Scientist: The target is the sulfur carrier protein ThiS from a Verrucomicrobiota bacterium: MKTEMGKIIVNGEMRECLLPCTVADLLKELDLKPTQVVVERNGEVLPKARMASVLLHHGDSVEIILPVAGG

The starting binder is a nanobody: QVQLVESGGGLVQAGGSLRLSCTASGRTSSIYEVAWFRQAPGKERDRVSAINWRSGSTWYHDSVKGRFTISRDNAKNTVYLQMNSLKPEDTAVYYCAALAPDDSSPYRLKWYWGQGTQVTVSS

Modelled complex:
Amino acid sequence: MKTEMGKIIVNGEMRECLLPCTVADLLKELDLKPTQVVVERNGEVLPKARMASVLLHHGDSVEIILPVAGG
Amino acid sequence: QVQLVESGGGLVQAGGSLRLSCTASGRTSSIYEVAWFRQAPGKERDRVSAINWRSGSTWYHDSVKGRFTISRDNAKNTVYLQMNSLKPEDTAVYYCAALAPDDSSPYRLKWYWGQGTQVTVSS
């Protein structure tokens, strides 16, 4: 698998990182666990079971949501 | 409700150094990441460096690696960007930003932004 520096959007702001990477990899960089969050990728909810396998690519948009924190 | 205030920008000759500061206030314990971004006129805003608020892990864009160092003083809730060996292409408005829960929708994370500080590197 080839990786190279690319850009994704996380909660509305650009983030440069080595891509492709998994959603779980992104969460780890933010010190977040899949059990703590709901993730939307390109506007669609990503089930927790798929976070370790779904790859992010240049231009993907990710929204991280903290429903168990409740605010 | 995280507020960020940048300082330390200015005019410097190529090869020089500047240290930017970003002081956070408000609900700073809820911050996940602080990042420095920069935007030159007519260009998109680029991510320059970042520090994980809890672990202290750092990230650098390849264009600044080896020249810039991000650090944090926990006692002062301040993140620094030490910029060495500055080049004219580093000229930009530098913004610090923090990823933290949204006050209006606390189940969402949002980026809180400072007002920016100008860095100008002359040849």

Where do they meet?

Colleague: On a surface mixing strands, a helix and loops. The binder's CDR3 lies along the target's Glu63 to Leu66 and reaches Val10 and Asn11. CDR1 and CDR2 face the target's Glu29 to Leu32, while framework residues meet its Glu13, Arg15 and Glu16. Numbering is sequential along each chain, with no antibody scheme.

Every structure and binding effect here comes from prediction, not laboratory testing. Each round mutates the best binder so far, the reference, and is compared with it.

Scientist: What does Asn52→Asp/Leu109→Trp do?

Colleague: It ranks lower. In the reference, CDR2's Asn52 hydrogen-bonds to the backbone of target Glu29, and CDR3's Leu109 rests against target Ile64 and Leu66. The variant has no reliable pose. Added negative charge or a bulky ring could be responsible, but the effects can't be separated.

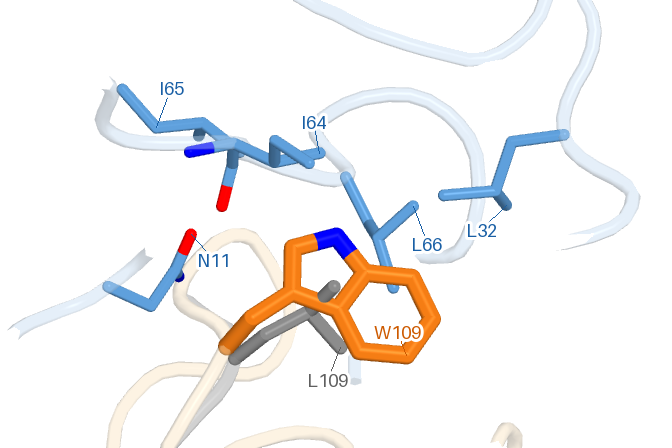
Leu109→Trp laid onto the reference pose near target Asn11, Ile64 and Leu66, with the old side chain gray, the new one orange and target residues blue. In every panel, a dashed line is a polar contact in that particular model; only those that persist from model to model count as bonds in the text.

Scientist: And Trp111→Asn, in CDR3?

Colleague: Predicted binding is essentially unchanged. Tryptophan hydrogen-bonds to the backbone of target Val10 and lies against Asn11 and Glu13, whereas asparagine only grazes Glu13. Those contacts apparently matter less than they seem to. Trp111 stays.

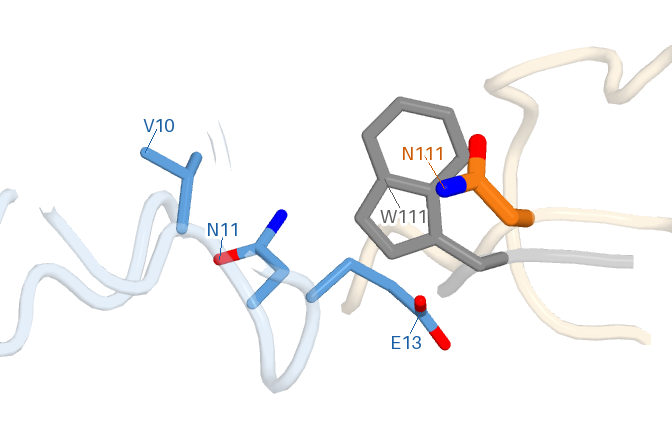
Trp111→Asn beside target Val10, Asn11 and Glu13.

Scientist: What about Tyr32→Arg, in CDR1?

Colleague: The calculation disfavors it. The binder's tyrosine sits against the target's Leu32 and Leu66, and with arginine no dependable pose emerges. A charged group probably suits that hydrophobic patch poorly.

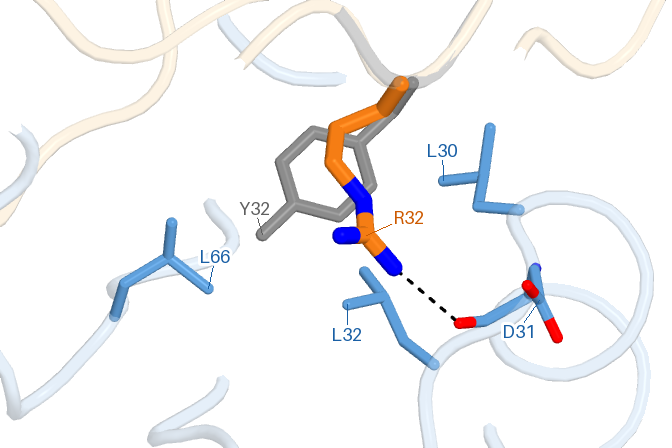
Binder Tyr32→Arg near the target's Leu30, Leu32 and Leu66.

Scientist: How does Pro106→Asn fare?

Colleague: It ranks higher and becomes the reference. This CDR3 position hardly meets the target: proline brushes Gly70, asparagine Ile65 and Leu66. But binder Tyr107 now contacts target Leu66, Arg108 gains a salt bridge to target Glu40, and Leu109 pairs backbones with target Ile64. Binder Arg47 loses its hydrogen bond to target Glu16. Removing proline's constraint may let the loop settle along the strand.

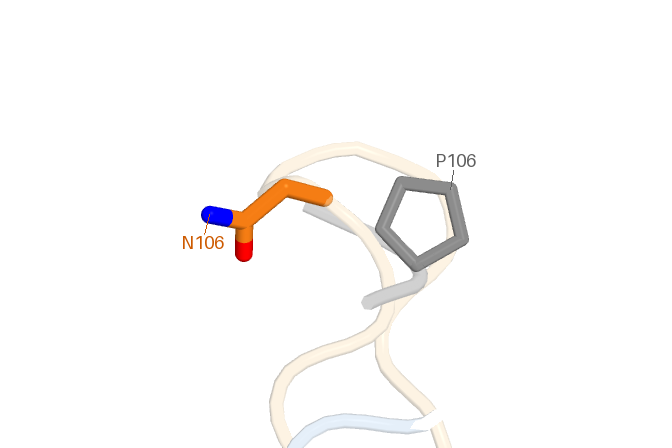
Pro106→Asn, the old binder laid onto the new pose, with no target residue close enough to draw.

Scientist: Suppose we take Tyr32→Arg/Arg108→Tyr.

Colleague: Predicted affinity decreases sharply, and no trustworthy pose remains. Binder Arg108 forms salt bridges with target Glu40 and Glu63, which neutral tyrosine cannot replace. However, Tyr32→Arg is already unfavorable alone, so the share owed to position 108 is uncertain.

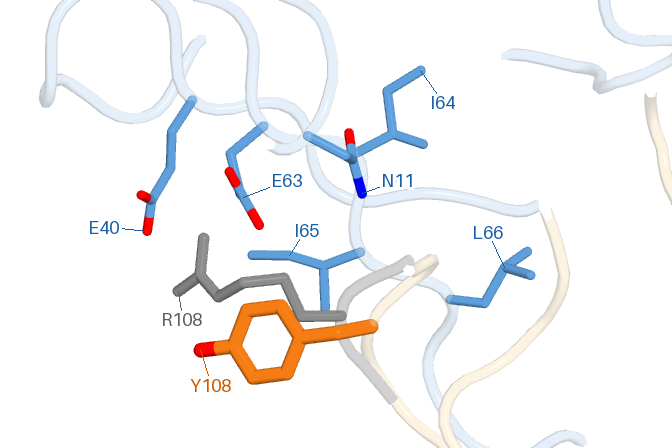
Arg108→Tyr near target Glu40, Glu63 and Ile65.

Scientist: And Asn52→Gln/Leu99→Tyr?

Colleague: This ranks far lower, again without a reliable pose. In the reference, Asn52 bonds to the backbone of target Glu29 and CDR3's Leu99 touches target Leu30. Both replacements are larger, so crowding is plausible at either position.

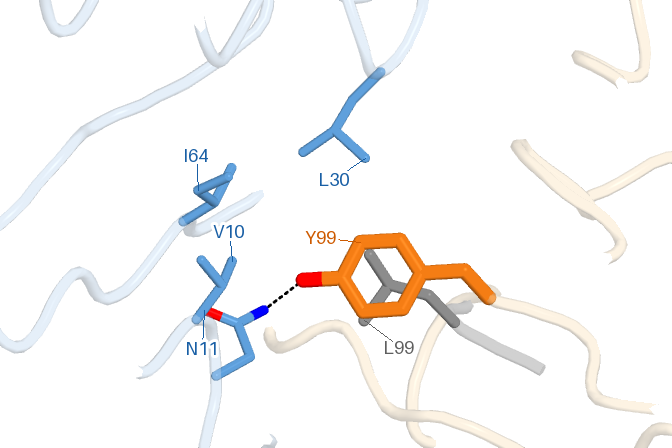
Leu99→Tyr near target Val10, Asn11, Leu30 and Ile64.

Scientist: What happens with Ser104→Asp?

Colleague: Predicted binding stays about the same. Neither residue makes lasting contact with the target from this part of CDR3, so the charge has no evident partner. Serine stays.

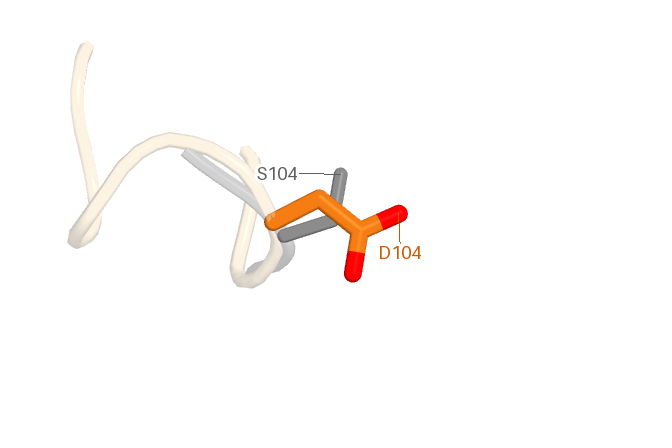
Ser104→Asp, with no target residue near enough to show.

Scientist: How about Arg108→His/Leu109→Met?

Colleague: Predicted binding is reduced. Methionine retains leucine's contacts with target Asn11, Ile64 and Leu66. Histidine hydrogen-bonds to target Glu63, but the salt bridges to Glu40 and Glu63 disappear. Losing arginine's reach and charge is the likelier cause, though methionine may contribute.

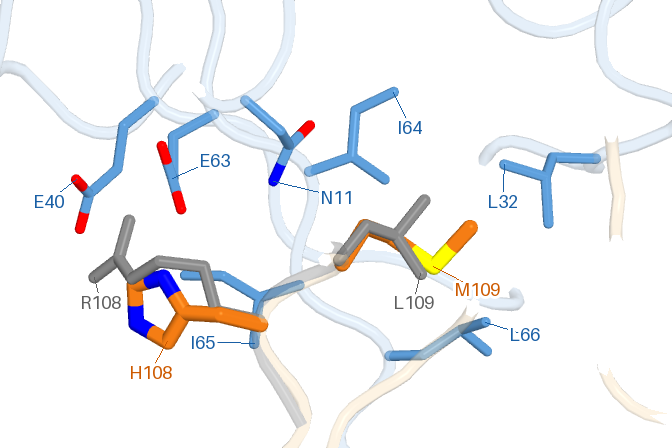
Arg108→His/Leu109→Met among target Asn11, Glu40 and Glu63 to Leu66.

Scientist: What comes of Ser57→Arg/Tyr107→Arg?

Colleague: The calculation favors the pair, and both carry forward. In CDR2, Ser57 has no stable contact, while arginine reaches target Glu29, lying against it and hydrogen-bonding to its backbone. In CDR3, Arg107 keeps tyrosine's backbone pairing with target Leu66 and its packing against Leu66 and Val68. The new contacts point toward position 57, but neither mutation is isolated.

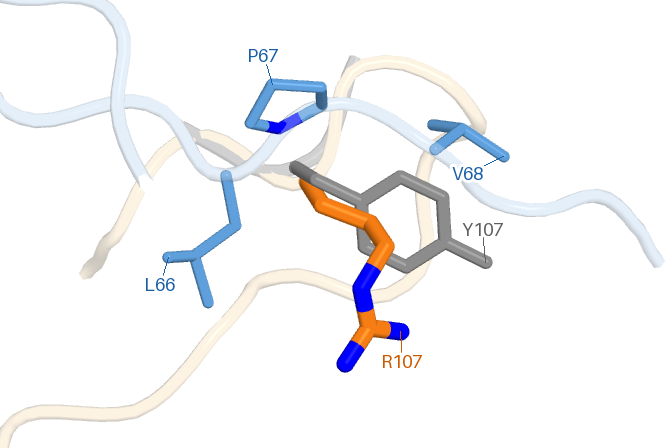
Tyr107→Arg alongside target Leu66, Pro67 and Val68.

Scientist: And Leu109→Ile?

Colleague: Predicted affinity decreases steeply. Isoleucine still touches target Ile64 and Leu66 and keeps the backbone bond to Asn11, but the backbone pairing with Ile64 is lost. So is the salt bridge from binder Arg108 to target Glu40. Isoleucine branches closer to the main chain, which may push this stretch out of alignment.

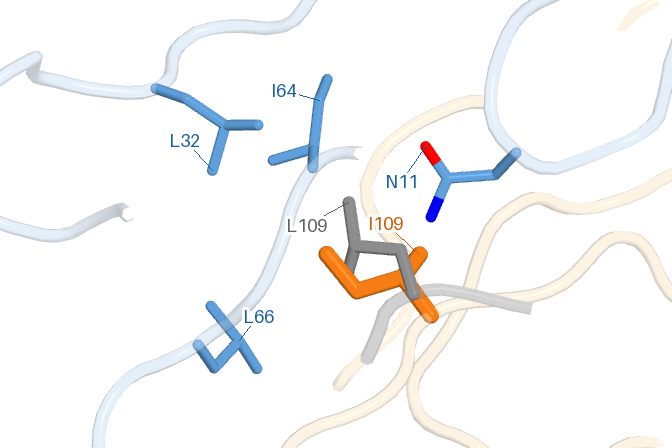
Leu109→Ile amid target Asn11, Leu32, Ile64 and Leu66.

Scientist: What does Asn52→Ile give?

Colleague: It ranks about level with the reference. The hydrogen bond to target Glu29 gives way to hydrophobic contact with target Leu30, and binder Arg57 stops packing against Glu29. The exchange seems roughly even, so asparagine's bond looks replaceable. Asn52 stays.

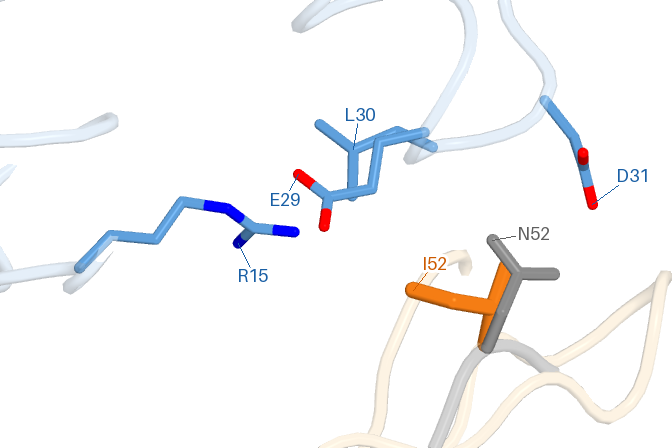
Asn52→Ile near target Arg15, Glu29, Leu30 and Asp31.

Scientist: How does Glu33→Pro/Leu99→Met do?

Colleague: It is strongly disfavored by the calculation. In CDR1, proline keeps contact with target Leu30 but loses glutamate's salt bridge to Arg15. Met99 touches target Asn11 instead of Leu30. Binder Arg57 and Trp59 also let go of target Glu29 and Glu16, respectively. New contacts appear elsewhere, including binder Glu44 with target Lys7, suggesting a shifted interface that either mutation could cause.

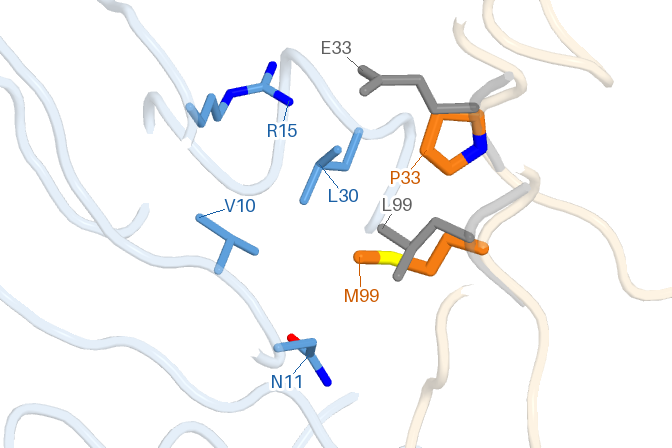
Glu33→Pro/Leu99→Met near target Val10, Asn11, Arg15 and Leu30.

Scientist: And Arg57→His/Arg107→Ala?

Colleague: That ranks lower. His57 loses the hold on target Glu29. Ala107 keeps the backbone pairing with target Leu66 but no longer packs against Leu66 or Val68. Binder Arg54 gains a salt bridge to target Asp31, evidently not enough to compensate. Side-chain length may matter at either position or both.

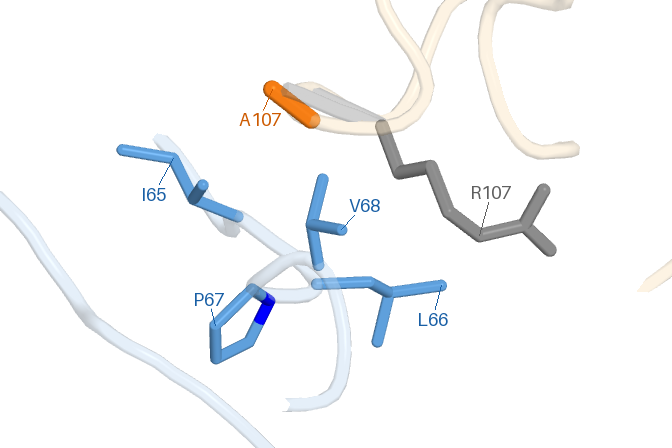
Arg107→Ala beside target Ile65 to Val68.

Scientist: What about Asp103→Pro, in CDR3?

Colleague: Predicted binding is improved, making this the reference. Neither residue steadily touches the target. Binder Arg107 gains another hydrogen bond to the backbone of target Leu66, while binder Pro101 loses contact with that leucine. Proline may stiffen the loop in a useful shape, but the contacts alone don't explain the gain.

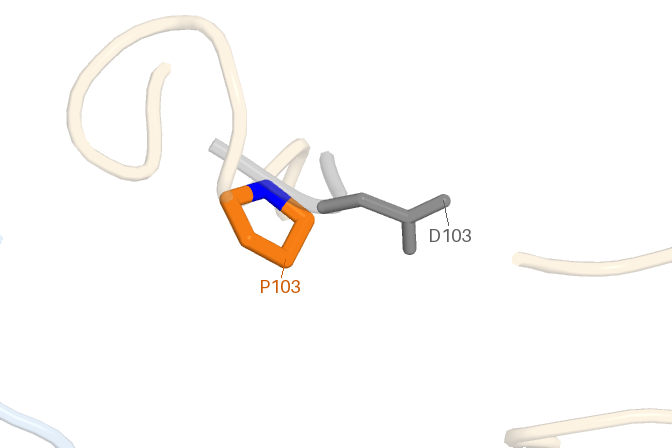
Asp103→Pro, with no target residue within drawing range.

Scientist: How does Tyr32→Leu turn out?

Colleague: Predicted affinity increases, and the mutation is kept. The binder's new leucine touches the target's Leu32 but not Leu66, which binder Pro101 contacts again. Binder Leu109 gains packing against target Asn11, while Trp111 loses it and Arg107 stops packing against target Leu66. Considering the arginine result too, this position seems to prefer a compact hydrophobic side chain.

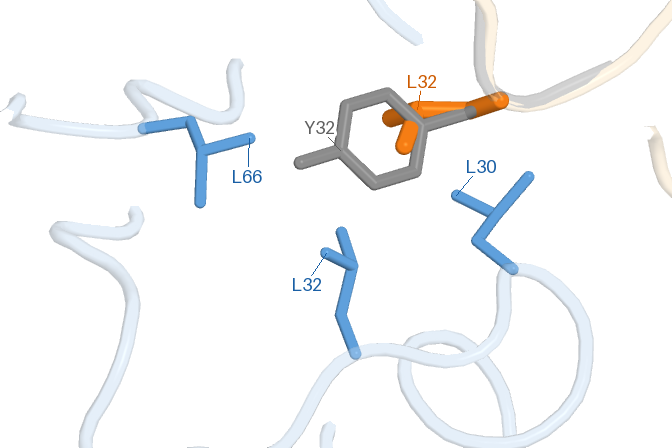
Binder Tyr32→Leu facing the target's Leu30, Leu32 and Leu66.

Scientist: And Lys110→Arg?

Colleague: Predicted binding is practically unchanged. This CDR3 position keeps its charge and has no persistent target contact either way. Binder Pro101 slips off target Leu66 at no apparent cost. Lysine stays.

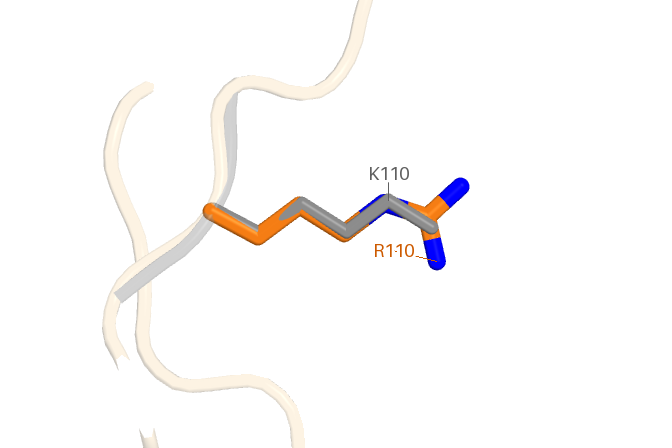
Lys110→Arg, with no target residue close enough to appear.

Scientist: What does Ser105→Asn do?

Colleague: It ranks about the same and is not kept. Neither side chain engages the target from this CDR3 position. Binder Arg107 adds contacts with target Val68 and Ala69, and Trp111 regains target Asn11, but extra contacts need not mean better predicted binding.

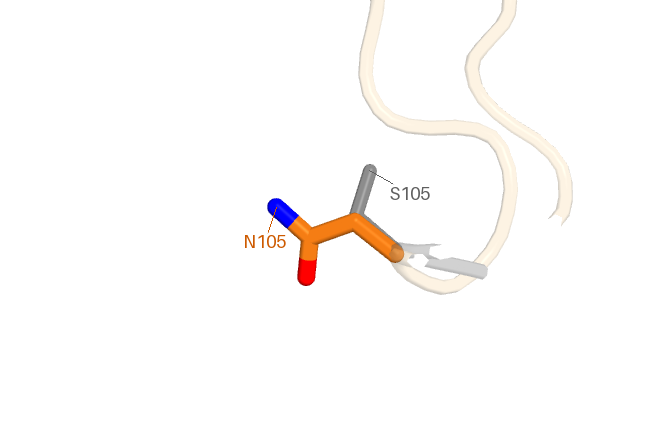
Ser105→Asn, with no target residue near enough to draw.

Scientist: And Ser104→Asp on the current reference?

Colleague: Again, predicted binding is about unchanged, and position 104 stays clear of the target. In CDR2, Ser55 gains a hydrogen bond and Arg57 a salt bridge to target Asp31, without evident benefit. Ser104 remains.

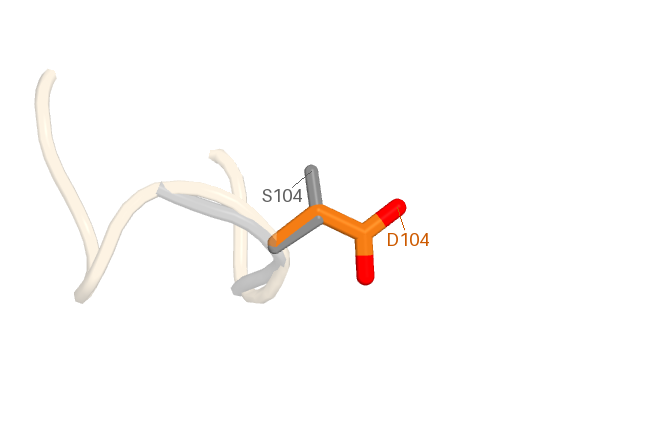
Ser104→Asp, with no target residue close enough to show.

Scientist: What about Glu33→Asp?

Colleague: Predicted binding is reduced, so glutamate stays. Aspartate keeps the charge and the contact with target Leu30, but the salt bridge to target Arg15 is gone. Being one carbon shorter, it probably cannot reach. Proline at this position loses the same bridge.

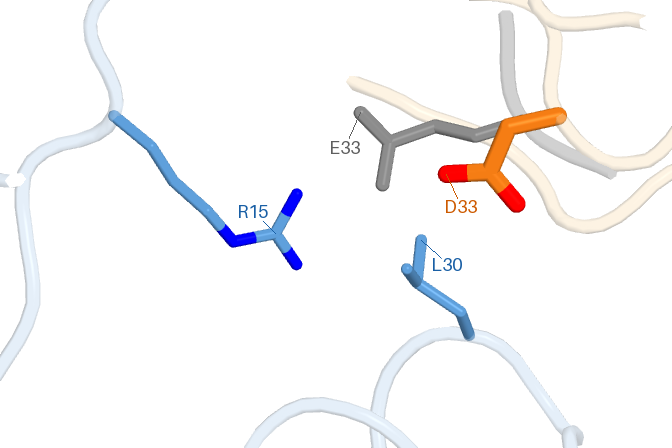
Glu33→Asp beside target Arg15 and Leu30.

Scientist: Which design comes out best overall?

Colleague: The one carrying Tyr32→Leu/Ser57→Arg/Asp103→Pro/Pro106→Asn/Tyr107→Arg. It ranks far higher than the start and has a confidently predicted interface: QVQLVESGGGLVQAGGSLRLSCTASGRTSSILEVAWFRQAPGKERDRVSAINWRSGRTWYHDSVKGRFTISRDNAKNTVYLQMNSLKPEDTAVYYCAALAPDPSSNRRLKWYWGQGTQVTVSS

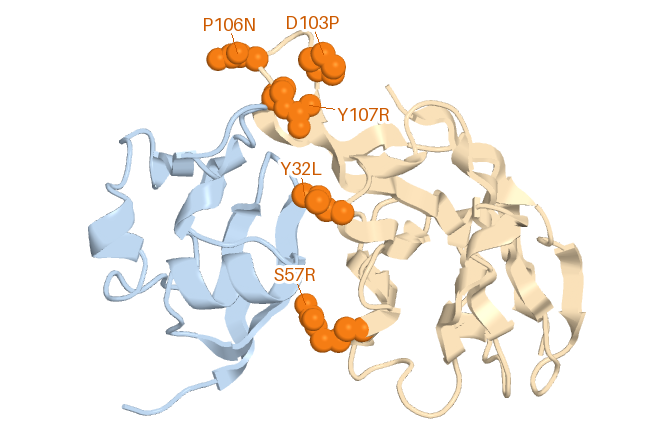
The final complex, with the target pale blue, the binder pale orange and side chains differing from the start as orange spheres.

Scientist: So what does this target want from a binder?

Colleague: The predictions favor a CDR3 whose backbone pairs with target Ile64 and Leu66. That stretch does best with leucine at binder position 109, arginine at 108 facing target Glu40 and Glu63, and a long side chain at 107 beside target Val68. Pro103 and Asn106 help with little direct contact, presumably by shaping the loop.

Elsewhere, they favor binder Leu32 against the target's Leu32, and a glutamate at 33 long enough to reach target Arg15. Binder Arg57 at target Glu29 and Leu99 at target Leu30 also appear useful, though that evidence comes only from paired mutations. Binder positions 104, 105, 110 and 111 tolerate the substitutions tried, and 52 accepts isoleucine.

The predictions argue against arginine at binder position 32, shortening Glu33, isoleucine at 109 and, less certainly, removing the charge at 108. Even conservative mutations can be costly where reach or backbone fit appears to matter.